A lysine in a helix is the centrepiece of this site: its long, flexible side chain offers a greasy stem for packing and a positive charge at the tip. Around it lie the oily and polar faces of neighbouring helices. The target is an ArsR/SmtB family transcription factor from Brucella, and the binder is a nanobody. The structures and binding effects described here all come from computation; none has been measured.

Target sequence: MKHYVPNRPIINELSQKLNALANPNRLSIIAHLNNGEMTVGTLADAVGLGQSALSQHLLKMKIIGLVQARKKGQLRFYSLTDELSNSLIGSAVVSELKRRHTIR

Starting nanobody: QVQLQESGGGLVQAGGSLRLSCAASAALSDDYIVGWYRQAPGKERAAAAAAYGGRPINAADSVKGRFTISRDNAKNTVYLQMNSLKPEDTAVYYCAAFNLRDDDNFYWGQGTQVTVSS

Predicted complex (target, then binder):
């Protein structure tokens, strides 16, 4: 069987996932959401972004499958997707962020 | 800067099909995510379908199997093929594009109305 080199679509897909994670604001968002879901306002304060700028990142992350949203009354809560948490690359990123947080 | 212009909206009967076009003023590299968003009266704008480098990456549950996104790089155009249309698909449809670099914002079209009658 042909197992020597992944084909171009597989390589492109992996590159796209890495590009999605290669952003300081998105990594900060991931680090905060790893502790549980948050509203846009609370997350904006935690990450140090204006709500408009945060909303742009969240929309991008939602479209590419890193985060998900749910409504509860008038509030919108964001959380990490199972897809991110269960992927090898996503799990590694989350674990590395958690490891660095606990280092003193 | 990239300008996006939607076309192809209109009135269609339930069960019908419609193809929306989104013409970009410049070539979009493969690291652009291009998507279609819709906003029904009184509702928030929501993603319908998106593609990354021409590959579909996201579709709302309500349109899965019915809407197909595609891209023609020679024409700098992204298409949304909408089949089996339902009255609840009635909305203004917007094309949007972005890449994953920190300093880029979304580029939005002006929208095109789709109305599905029963």
């Amino acid at each position: 069987m042909k197992h020597y080199v992944p084909n171009r679509p597989i390589i492109n897909e992996l590159s796209q996932k890495l590009n999605a994670l290669a952003n300081p604001n998105r990594l900060s968002i991931i680090a905060h959401l790893n502790n549980g879901e948050m509203t846009v306002g609370t997350l904006a304060d935690a990450v140090g972004l204006g709500q408009s700028a945060l909303s742009q990142h969240l929309l991008k992350m939602k479209i590419i499958g890193l985060v998900q949203a749910r409504k509860k009354g008038q509030l919108r809560f964001y959380s990490l997707t199972d897809e991110l948490s269960n992927s090898l690359i996503g799990s590694a990123v989350v674990s590395e962020l958690k490891r660095r947080h606990t280092i003193r | 800067q990239v300008q996006l212009q939607e076309s192809g909206g209109g009135l269609v009967q339930a069960g019908g099909s419609l193809r929306l076009s989104c013409a970009a003023s410049a070539a979009l590299s493969d690291d652009y995510i291009v998507g279609w968003y819709r906003q029904a009266p009184g509702k928030e704008r929501a993603a319908a379908a998106a593609a990354y480098g021409g590959r579909p990456i996201n579709a709302a549950d309500s349109v899965k199997g019915r809407f197909t996104i595609s891209r023609d790089n020679a024409k700098n155009t992204v298409y949304l093929q909408m089949n089996s249309l339902k009255p609840e698909d009635t909305a203004v449809y917007y094309c949007a594009a972005f890449n994953l670099r920190d300093d880029d914002n979304f580029y939005w079209g002006q929208g095109t109305q789709v109305t599905v009658s029963s």

Numbering runs sequentially along each chain as shown. The lysine is target K60. In the starting model, binder F98 and F106 in CDR3 pack against it and against target I63, while binder L100 reaches target N19, A20 and R26. From CDR2, binder Y52 and R55 meet target Q16 and E13, and N58 meets I63. Each round mutates the incumbent, meaning the best design so far.

## Round 1: N58W + R101K

What if N58 in CDR2 becomes a large aromatic, while R101 in CDR3 becomes lysine, keeping its positive charge?

Predicted affinity is about level, so the starting design remains the incumbent. N58's side chain had hydrogen-bonded to the backbone of target I63; W58 packs on target K62 and I63 instead. K101 makes only light contacts. The whole pose shifts, costing L100 its backbone hydrogen bond to target R26, so gains and losses plausibly offset.

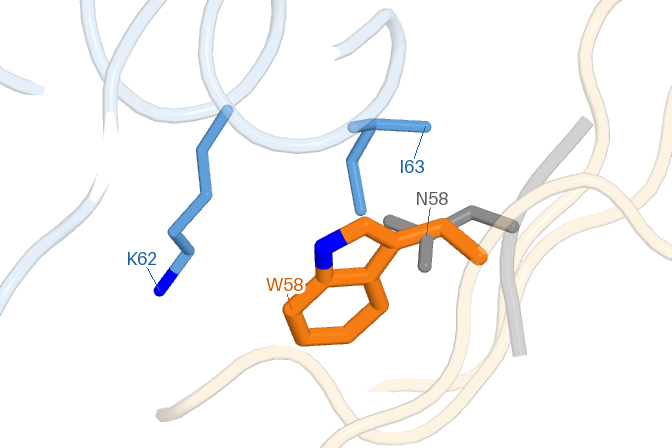
Close-up of N58W, with the old side chain in gray, the new one in orange and target residues K62 and I63 in blue. Throughout, dashed lines are the polar contacts of just the one model drawn; only those that persist from model to model count as bonds in the text.

## Round 2: Y52F + F98W

Can Y52 in CDR2 lose its hydroxyl while F98 in CDR3 grows into tryptophan?

The pair is predicted to impair binding, and the incumbent stays. Y52 had packed on target Q16, and F98 on target K60 and I63. The model finds no dependable placement for the variant, so its contacts cannot explain the drop or divide the blame.

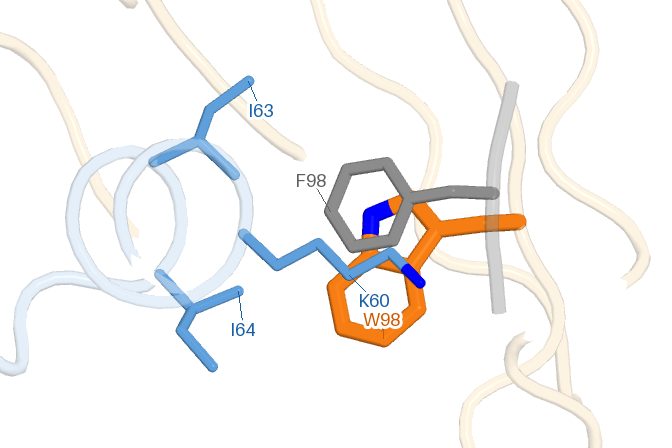
Close-up of F98W, with target residues K60, I63 and I64.

## Round 3: Y52F

What does Y52F do alone, with F98 left in place?

The modelled interaction gets weaker, and the mutation is not kept. Y52 sits against target Q16, a polar side chain. Phenylalanine keeps the ring but loses the polar hydroxyl, which may matter here, though the variant has no trustworthy pose to confirm it. This mutation alone is enough to lower the prediction; F98W remains unjudged.

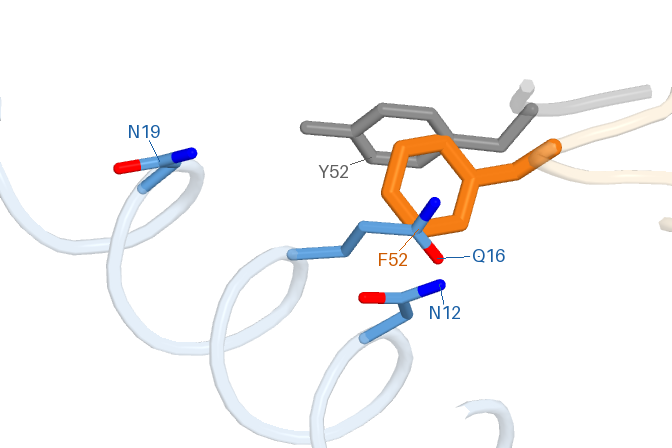
Close-up of Y52F, laid onto the earlier design's pose, with target residues N12, Q16 and N19.

## Round 4: F98Y + D104R

Now F98 gains a hydroxyl and D104, also in CDR3, swaps a negative charge for a positive one. How does the pair fare?

Predicted affinity falls, leaving the incumbent unchanged. F98 had packed on target K60 and I63, and D104 had lain lightly against K60. An arginine near that lysine would probably meet charge repulsion, but the pose is unreliable and the two mutations are not separated.

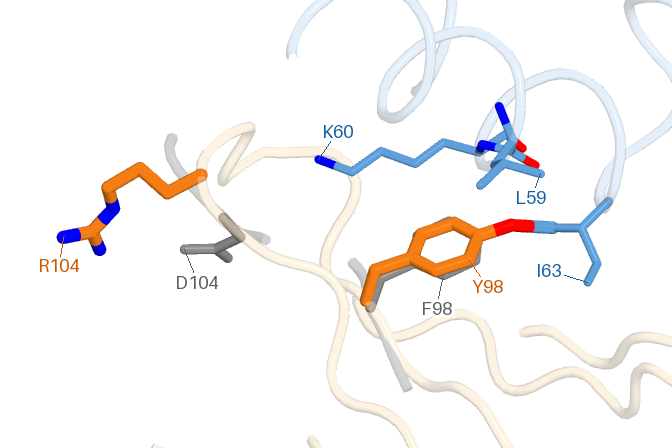
Close-up of F98Y + D104R, with target residues L59, K60 and I63.

## Round 5: Y52D + F106L

What if Y52 becomes a small acid and F106, near the end of CDR3, becomes leucine?

This combination is predicted to impair binding, so it is dropped. Y52 had covered target Q16, while F106 had packed across target Q56, L59, K60 and I63. Leucine is oily but smaller than phenylalanine and not aromatic, so it may cover less of that patch. With no settled pose, neither mutation can be singled out.

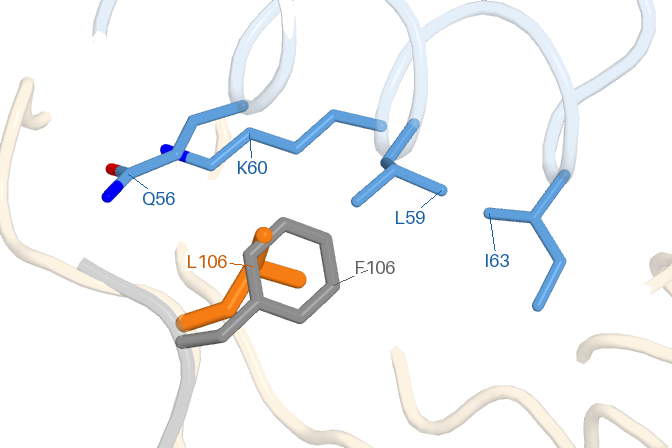
Close-up of F106L, with target residues Q56, L59, K60 and I63.

## Round 6: D30N + F106Y

Suppose F106 keeps its ring but gains a hydroxyl, while D30 in CDR1 loses its charge. Does the pairing help?

Predicted affinity is lower, and the incumbent survives. D30 had no steady contact with the target, whereas F106 was well buried against Q56, L59, K60 and I63. The added hydroxyl may sit poorly among the oily residues, though the model offers no firm pose and D30N was not tested separately.

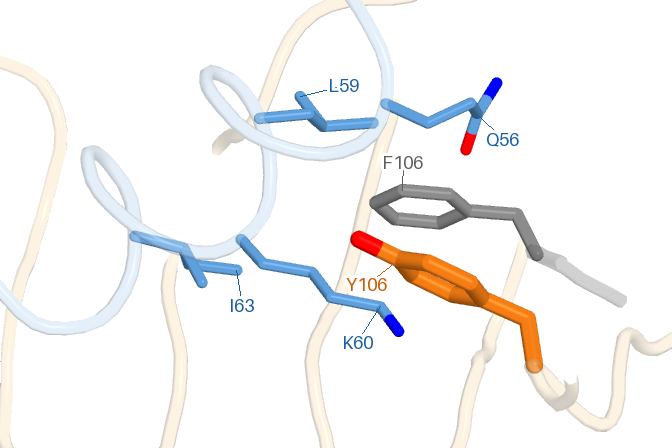
Close-up of F106Y, with target residues Q56, L59, K60 and I63.

## Round 7: Y52N + N99T

What follows if Y52 becomes asparagine and N99 in CDR3 becomes threonine?

The pair is predicted to improve binding and becomes the new incumbent. N52 still packs on target Q16 and now hydrogen-bonds to it, a natural match between two polar amides. T99 keeps the backbone hydrogen bond to target K60 that N99 made. Elsewhere, D31 gains a backbone hydrogen bond to Q16, and L100 adds packing on Q16 and K60. Credit belongs to the pair.

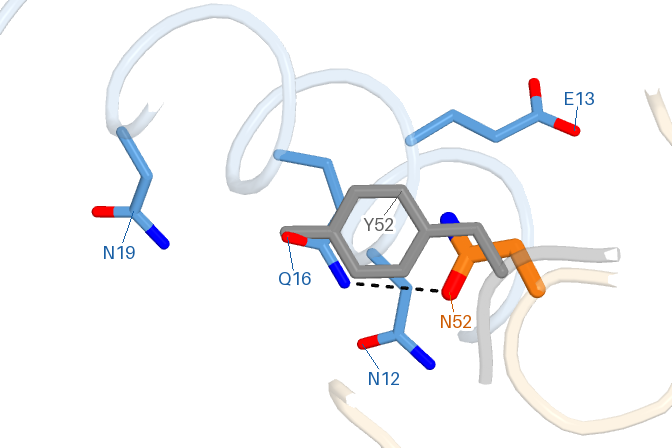
Close-up of Y52N, with target residues N12, E13, Q16 and N19.

## Round 8: F106N

Could a small polar asparagine replace F106?

The modelled interaction gets weaker, so F106 stays. In the incumbent, F106 packs on target L59 and K60. N106 swaps that packing for a hydrogen bond to K60, and N52 also loses its packing on target Q16. One polar contact probably does not repay the lost oily surface.

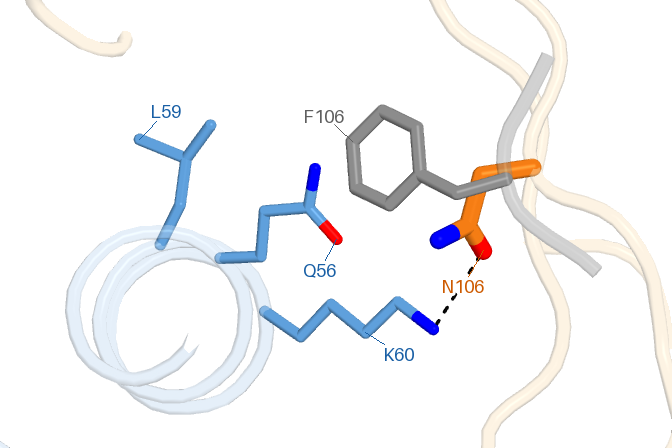
Close-up of F106N, with target residues Q56, L59 and K60.

## Round 9: L100N

L100 sits in mid-CDR3. What if its oily side chain becomes a polar one of similar size?

Binding is predicted to suffer, and the mutation is rejected. L100 packs on target Q16, N19, A20, K60 and I64. N100 keeps only N19 and A20, plus the backbone hydrogen bond to target R26, which does not depend on the side chain. I33 picks up packing on Q16, but N52 loses its own. Lost oily contact is the likely cost.

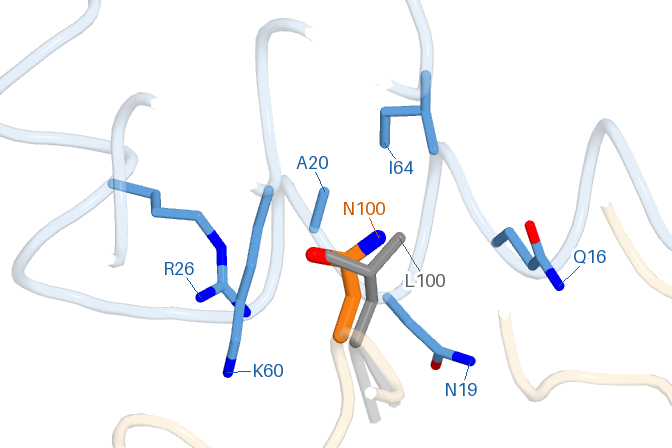
Close-up of L100N, with target residues Q16, N19, A20, R26, K60 and I64.

## Round 10: D103Y

What happens when D103 in CDR3 trades its compact acid for a bulky, uncharged ring?

Predicted affinity falls sharply, and D103 is retained. Its side chain had hydrogen-bonded to target N23. Tyrosine removes the acid, the probable source of trouble, but the variant's pose is too uncertain to show what replaces that contact.

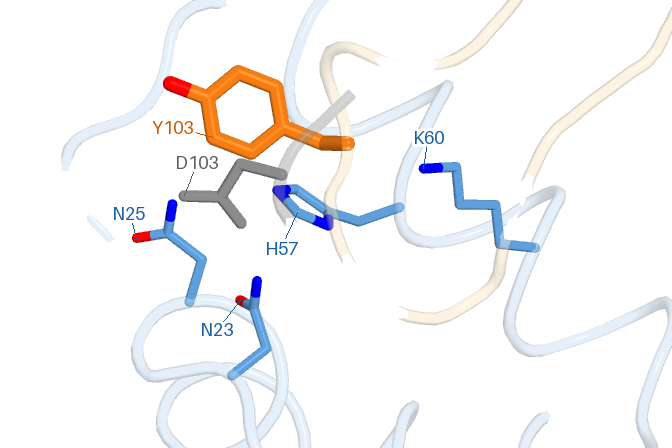
Close-up of D103Y, laid onto the earlier design's pose, with target residues N23, N25, H57 and K60.

## Round 11: T99D

T99 neighbours the positively charged K60. Would an aspartate serve better?

No: the mutation is predicted to impair binding severely, and T99 stays. T99 had held K60 through a backbone hydrogen bond, a link that aspartate could in principle also make. The model gives no reliable pose, and attraction between opposite charges would suggest the reverse result, so the contacts leave this one unexplained.

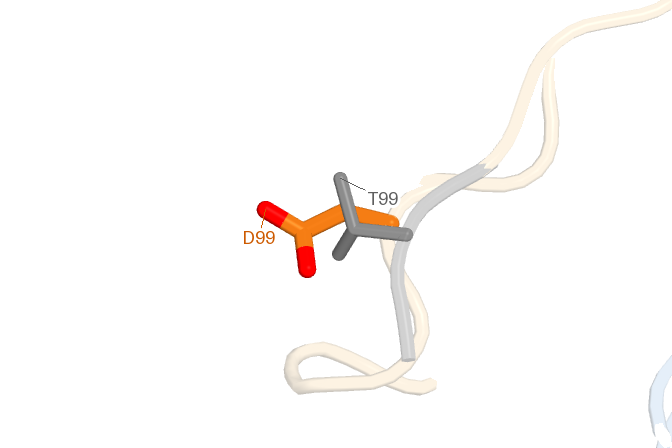
Close-up of T99D, with no target residue close enough to be drawn.

## Round 12: N105G

N105 in CDR3 has no steady contact with the target. What if its side chain is removed altogether?

Predicted affinity rises, and N105G joins the incumbent. G105 itself only grazes target Q56 and K60, but neighbouring D104 gains a backbone hydrogen bond to K60. Without a side chain, glycine may let the loop settle more easily.

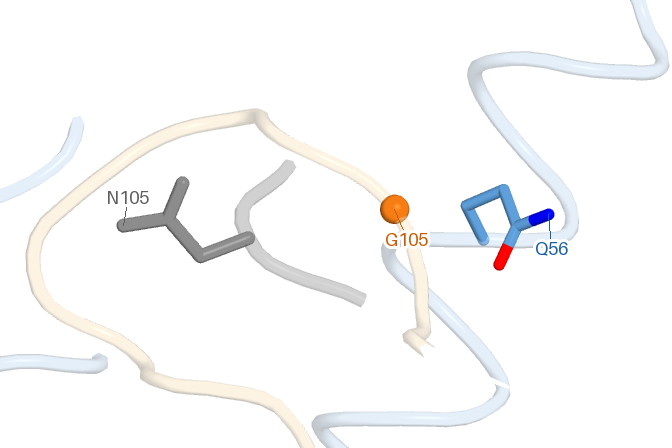
Close-up of N105G, with the old binder laid onto the new pose and target residue Q56.

## Round 13: D31Y

D31 in CDR1 meets target Q16. Does exchanging its acid for an aromatic ring matter?

Hardly: predicted affinity is essentially unchanged, and the incumbent keeps D31. Both residues make the same hydrogen bond to Q16, and it comes from the backbone, which probably explains why the side chain matters little.

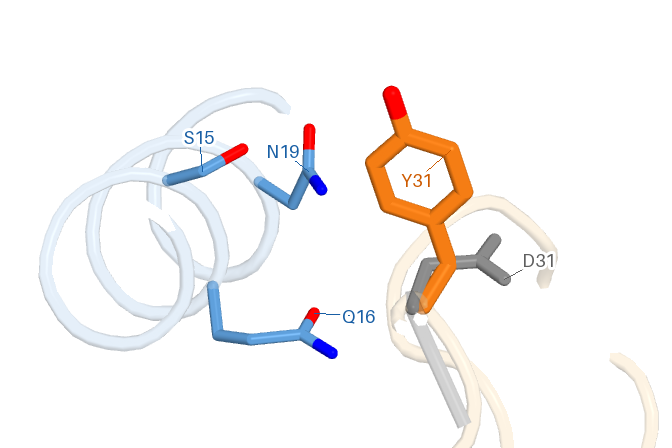
Close-up of D31Y, with target residues S15, Q16 and N19.

## Round 14: R55E + R101L

Two arginines change together: R55 in CDR2 reverses its charge, and R101 in CDR3 becomes oily. What is the effect?

The modelled interaction gets stronger, and both mutations enter the incumbent. E55 keeps the packing on target P9 but gives up R55's salt bridge with target E13, a loss that does not account for the gain. L101, however, packs firmly on target N19, where R101 only brushed it. That oily contact may help, though the pair was not split.

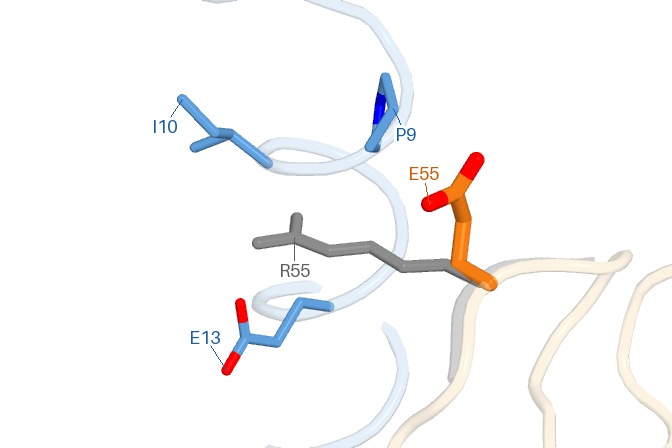
Close-up of R55E, with target residues P9, I10 and E13.

## Round 15: E55S + D103Q

What if E55 shrinks to serine and D103 becomes its uncharged, slightly longer relative glutamine?

The pair is predicted to weaken binding greatly, so the incumbent holds. S55 makes only slight contact with target P9. Q103 loses the hydrogen bond to target N23 and the packing on H57, and nearby D102 loses its backbone hydrogen bond and salt bridge to K60. Loss of the acid at 103 is a reasonable suspect, since D103Y also fell sharply, but E55S may contribute.

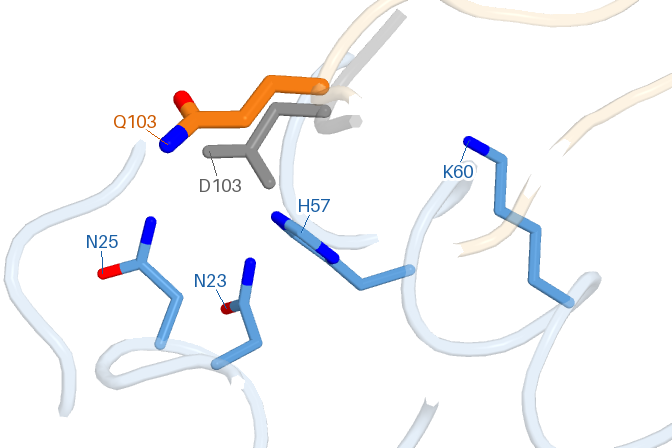
Close-up of D103Q, with target residues N23, N25, H57 and K60.

## Round 16: N58E + T99D

How does the incumbent respond when N58 and T99 both become acids?

Predicted affinity is far lower, and neither mutation is kept. N58's side chain had bonded to the backbone of target I63, and T99's backbone to target K60. No pose can be relied on. T99D alone did as badly in an earlier incumbent, so N58E cannot be judged from this pair.

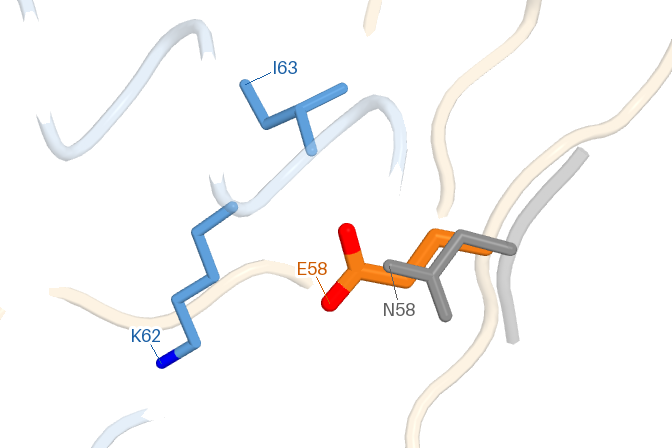
Close-up of N58E, with target residues K62 and I63.

## Round 17: D31S + F98W

D31 becomes a small serine while F98 is again enlarged to tryptophan. What does the model expect?

A large loss of predicted affinity; the incumbent stands. D31 had offered target Q16 a backbone hydrogen bond, and F98 had packed on target K60 and I63. Tryptophan may be too bulky for F98's place, but the unsettled pose cannot confirm that or clear D31S.

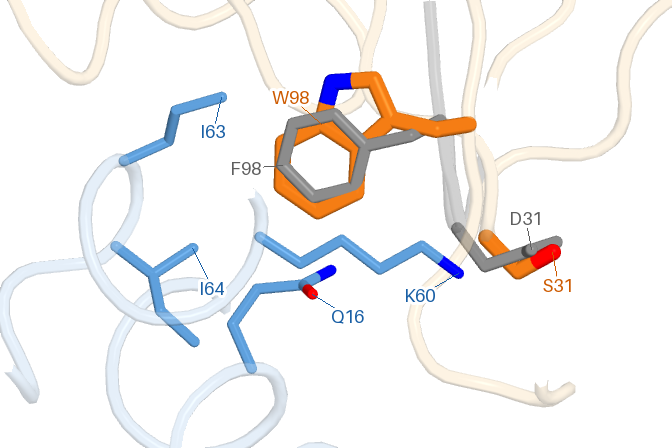
Close-up of F98W + D31S, with target residues Q16, K60, I63 and I64.

## Round 18: N58Y

What if N58 becomes tyrosine, with nothing else altered?

The mutation is predicted to improve binding and is carried forward. Y58 gives up the hydrogen bond to the backbone of target I63 and packs on I63 instead. Y37 moves its packing from I63 to L59, and F106 regains Q56. Salt bridges from E44 to target K71 and from D102 to K60 disappear. Aromatic cover over oily I63 seems to outweigh these losses.

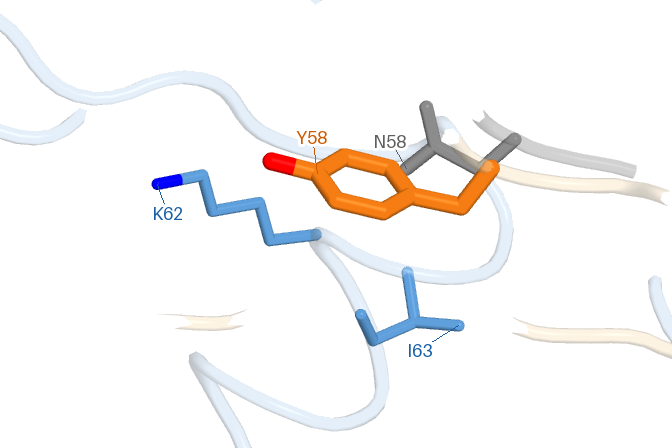
Close-up of N58Y, with target residues K62 and I63.

## Round 19: L101E

Finally, L101 in CDR3 becomes a charged glutamate. Can it hold the same spot?

Predicted affinity drops steeply, and L101 stays. Leucine packs on target N19; E101 only skims it, and I33 loses its packing on target Q16. A charged side chain is probably a poor substitute for an oily one here.

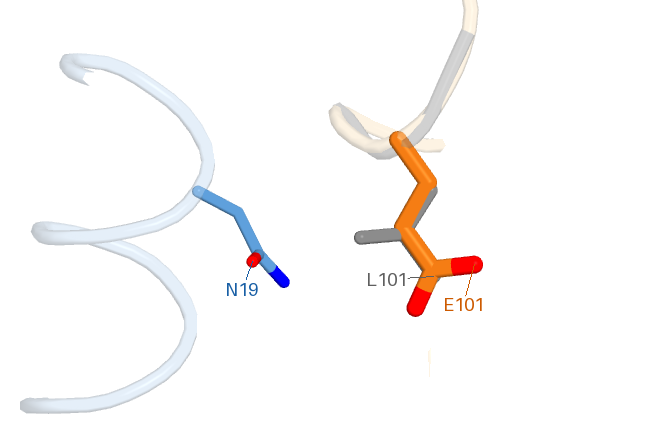
Close-up of L101E, with target residue N19.

## The design that remains

The overall best is the incumbent from round 18, carrying Y52N, R55E, N58Y, N99T, R101L and N105G. Its predicted affinity is far higher than that of the starting design, and its modelled interface is confident.

Final nanobody: QVQLQESGGGLVQAGGSLRLSCAASAALSDDYIVGWYRQAPGKERAAAAAANGGEPIYAADSVKGRFTISRDNAKNTVYLQMNSLKPEDTAVYYCAAFTLLDDDGFYWGQGTQVTVSS

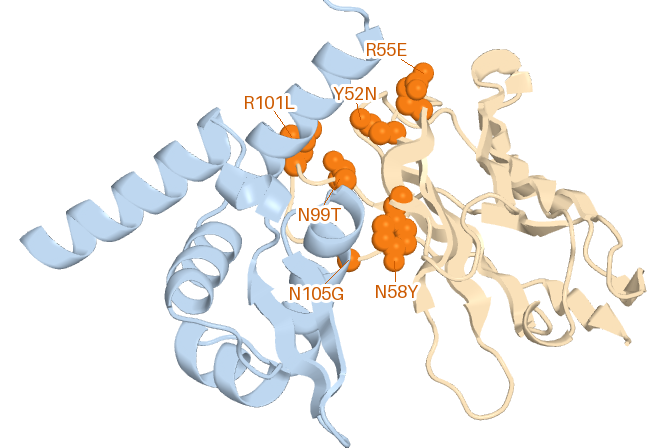
The whole final complex, with the target in pale blue, the binder in pale orange and the side chains that differ from the start as orange spheres.

## What this target wants from a binder

The predictions favor a CDR3 that surrounds target K60 with oily side chains and backbone hydrogen bonds. Position 106 wants phenylalanine: asparagine alone weakened the prediction, and leucine and tyrosine did no better in pairs. Phenylalanine also stays at 98, though its replacements were never tested alone. Leucine suits 100, where it reaches several target residues, and 101, where it packs on N19 and glutamate fares badly.

Position 103 calls for an acid facing target N23. Position 99 accepts threonine but not aspartate, for reasons the contacts leave open. Glycine is favored at 105.

In CDR2, tyrosine at 58 covers target I63, and asparagine at 52 pairs with Q16, although its benefit was seen only alongside N99T. Glutamate at 55 likewise arrived with R101L, so its own value is uncertain. At 31, the backbone does the work, and tyrosine is tolerated.

Best avoided, then, are polar replacements for the leucine at 100 or the phenylalanine at 106, a charge at 101, and loss of the acid at 103. Arginine at 104, close to K60, also looks risky, but it was tried only with F98Y.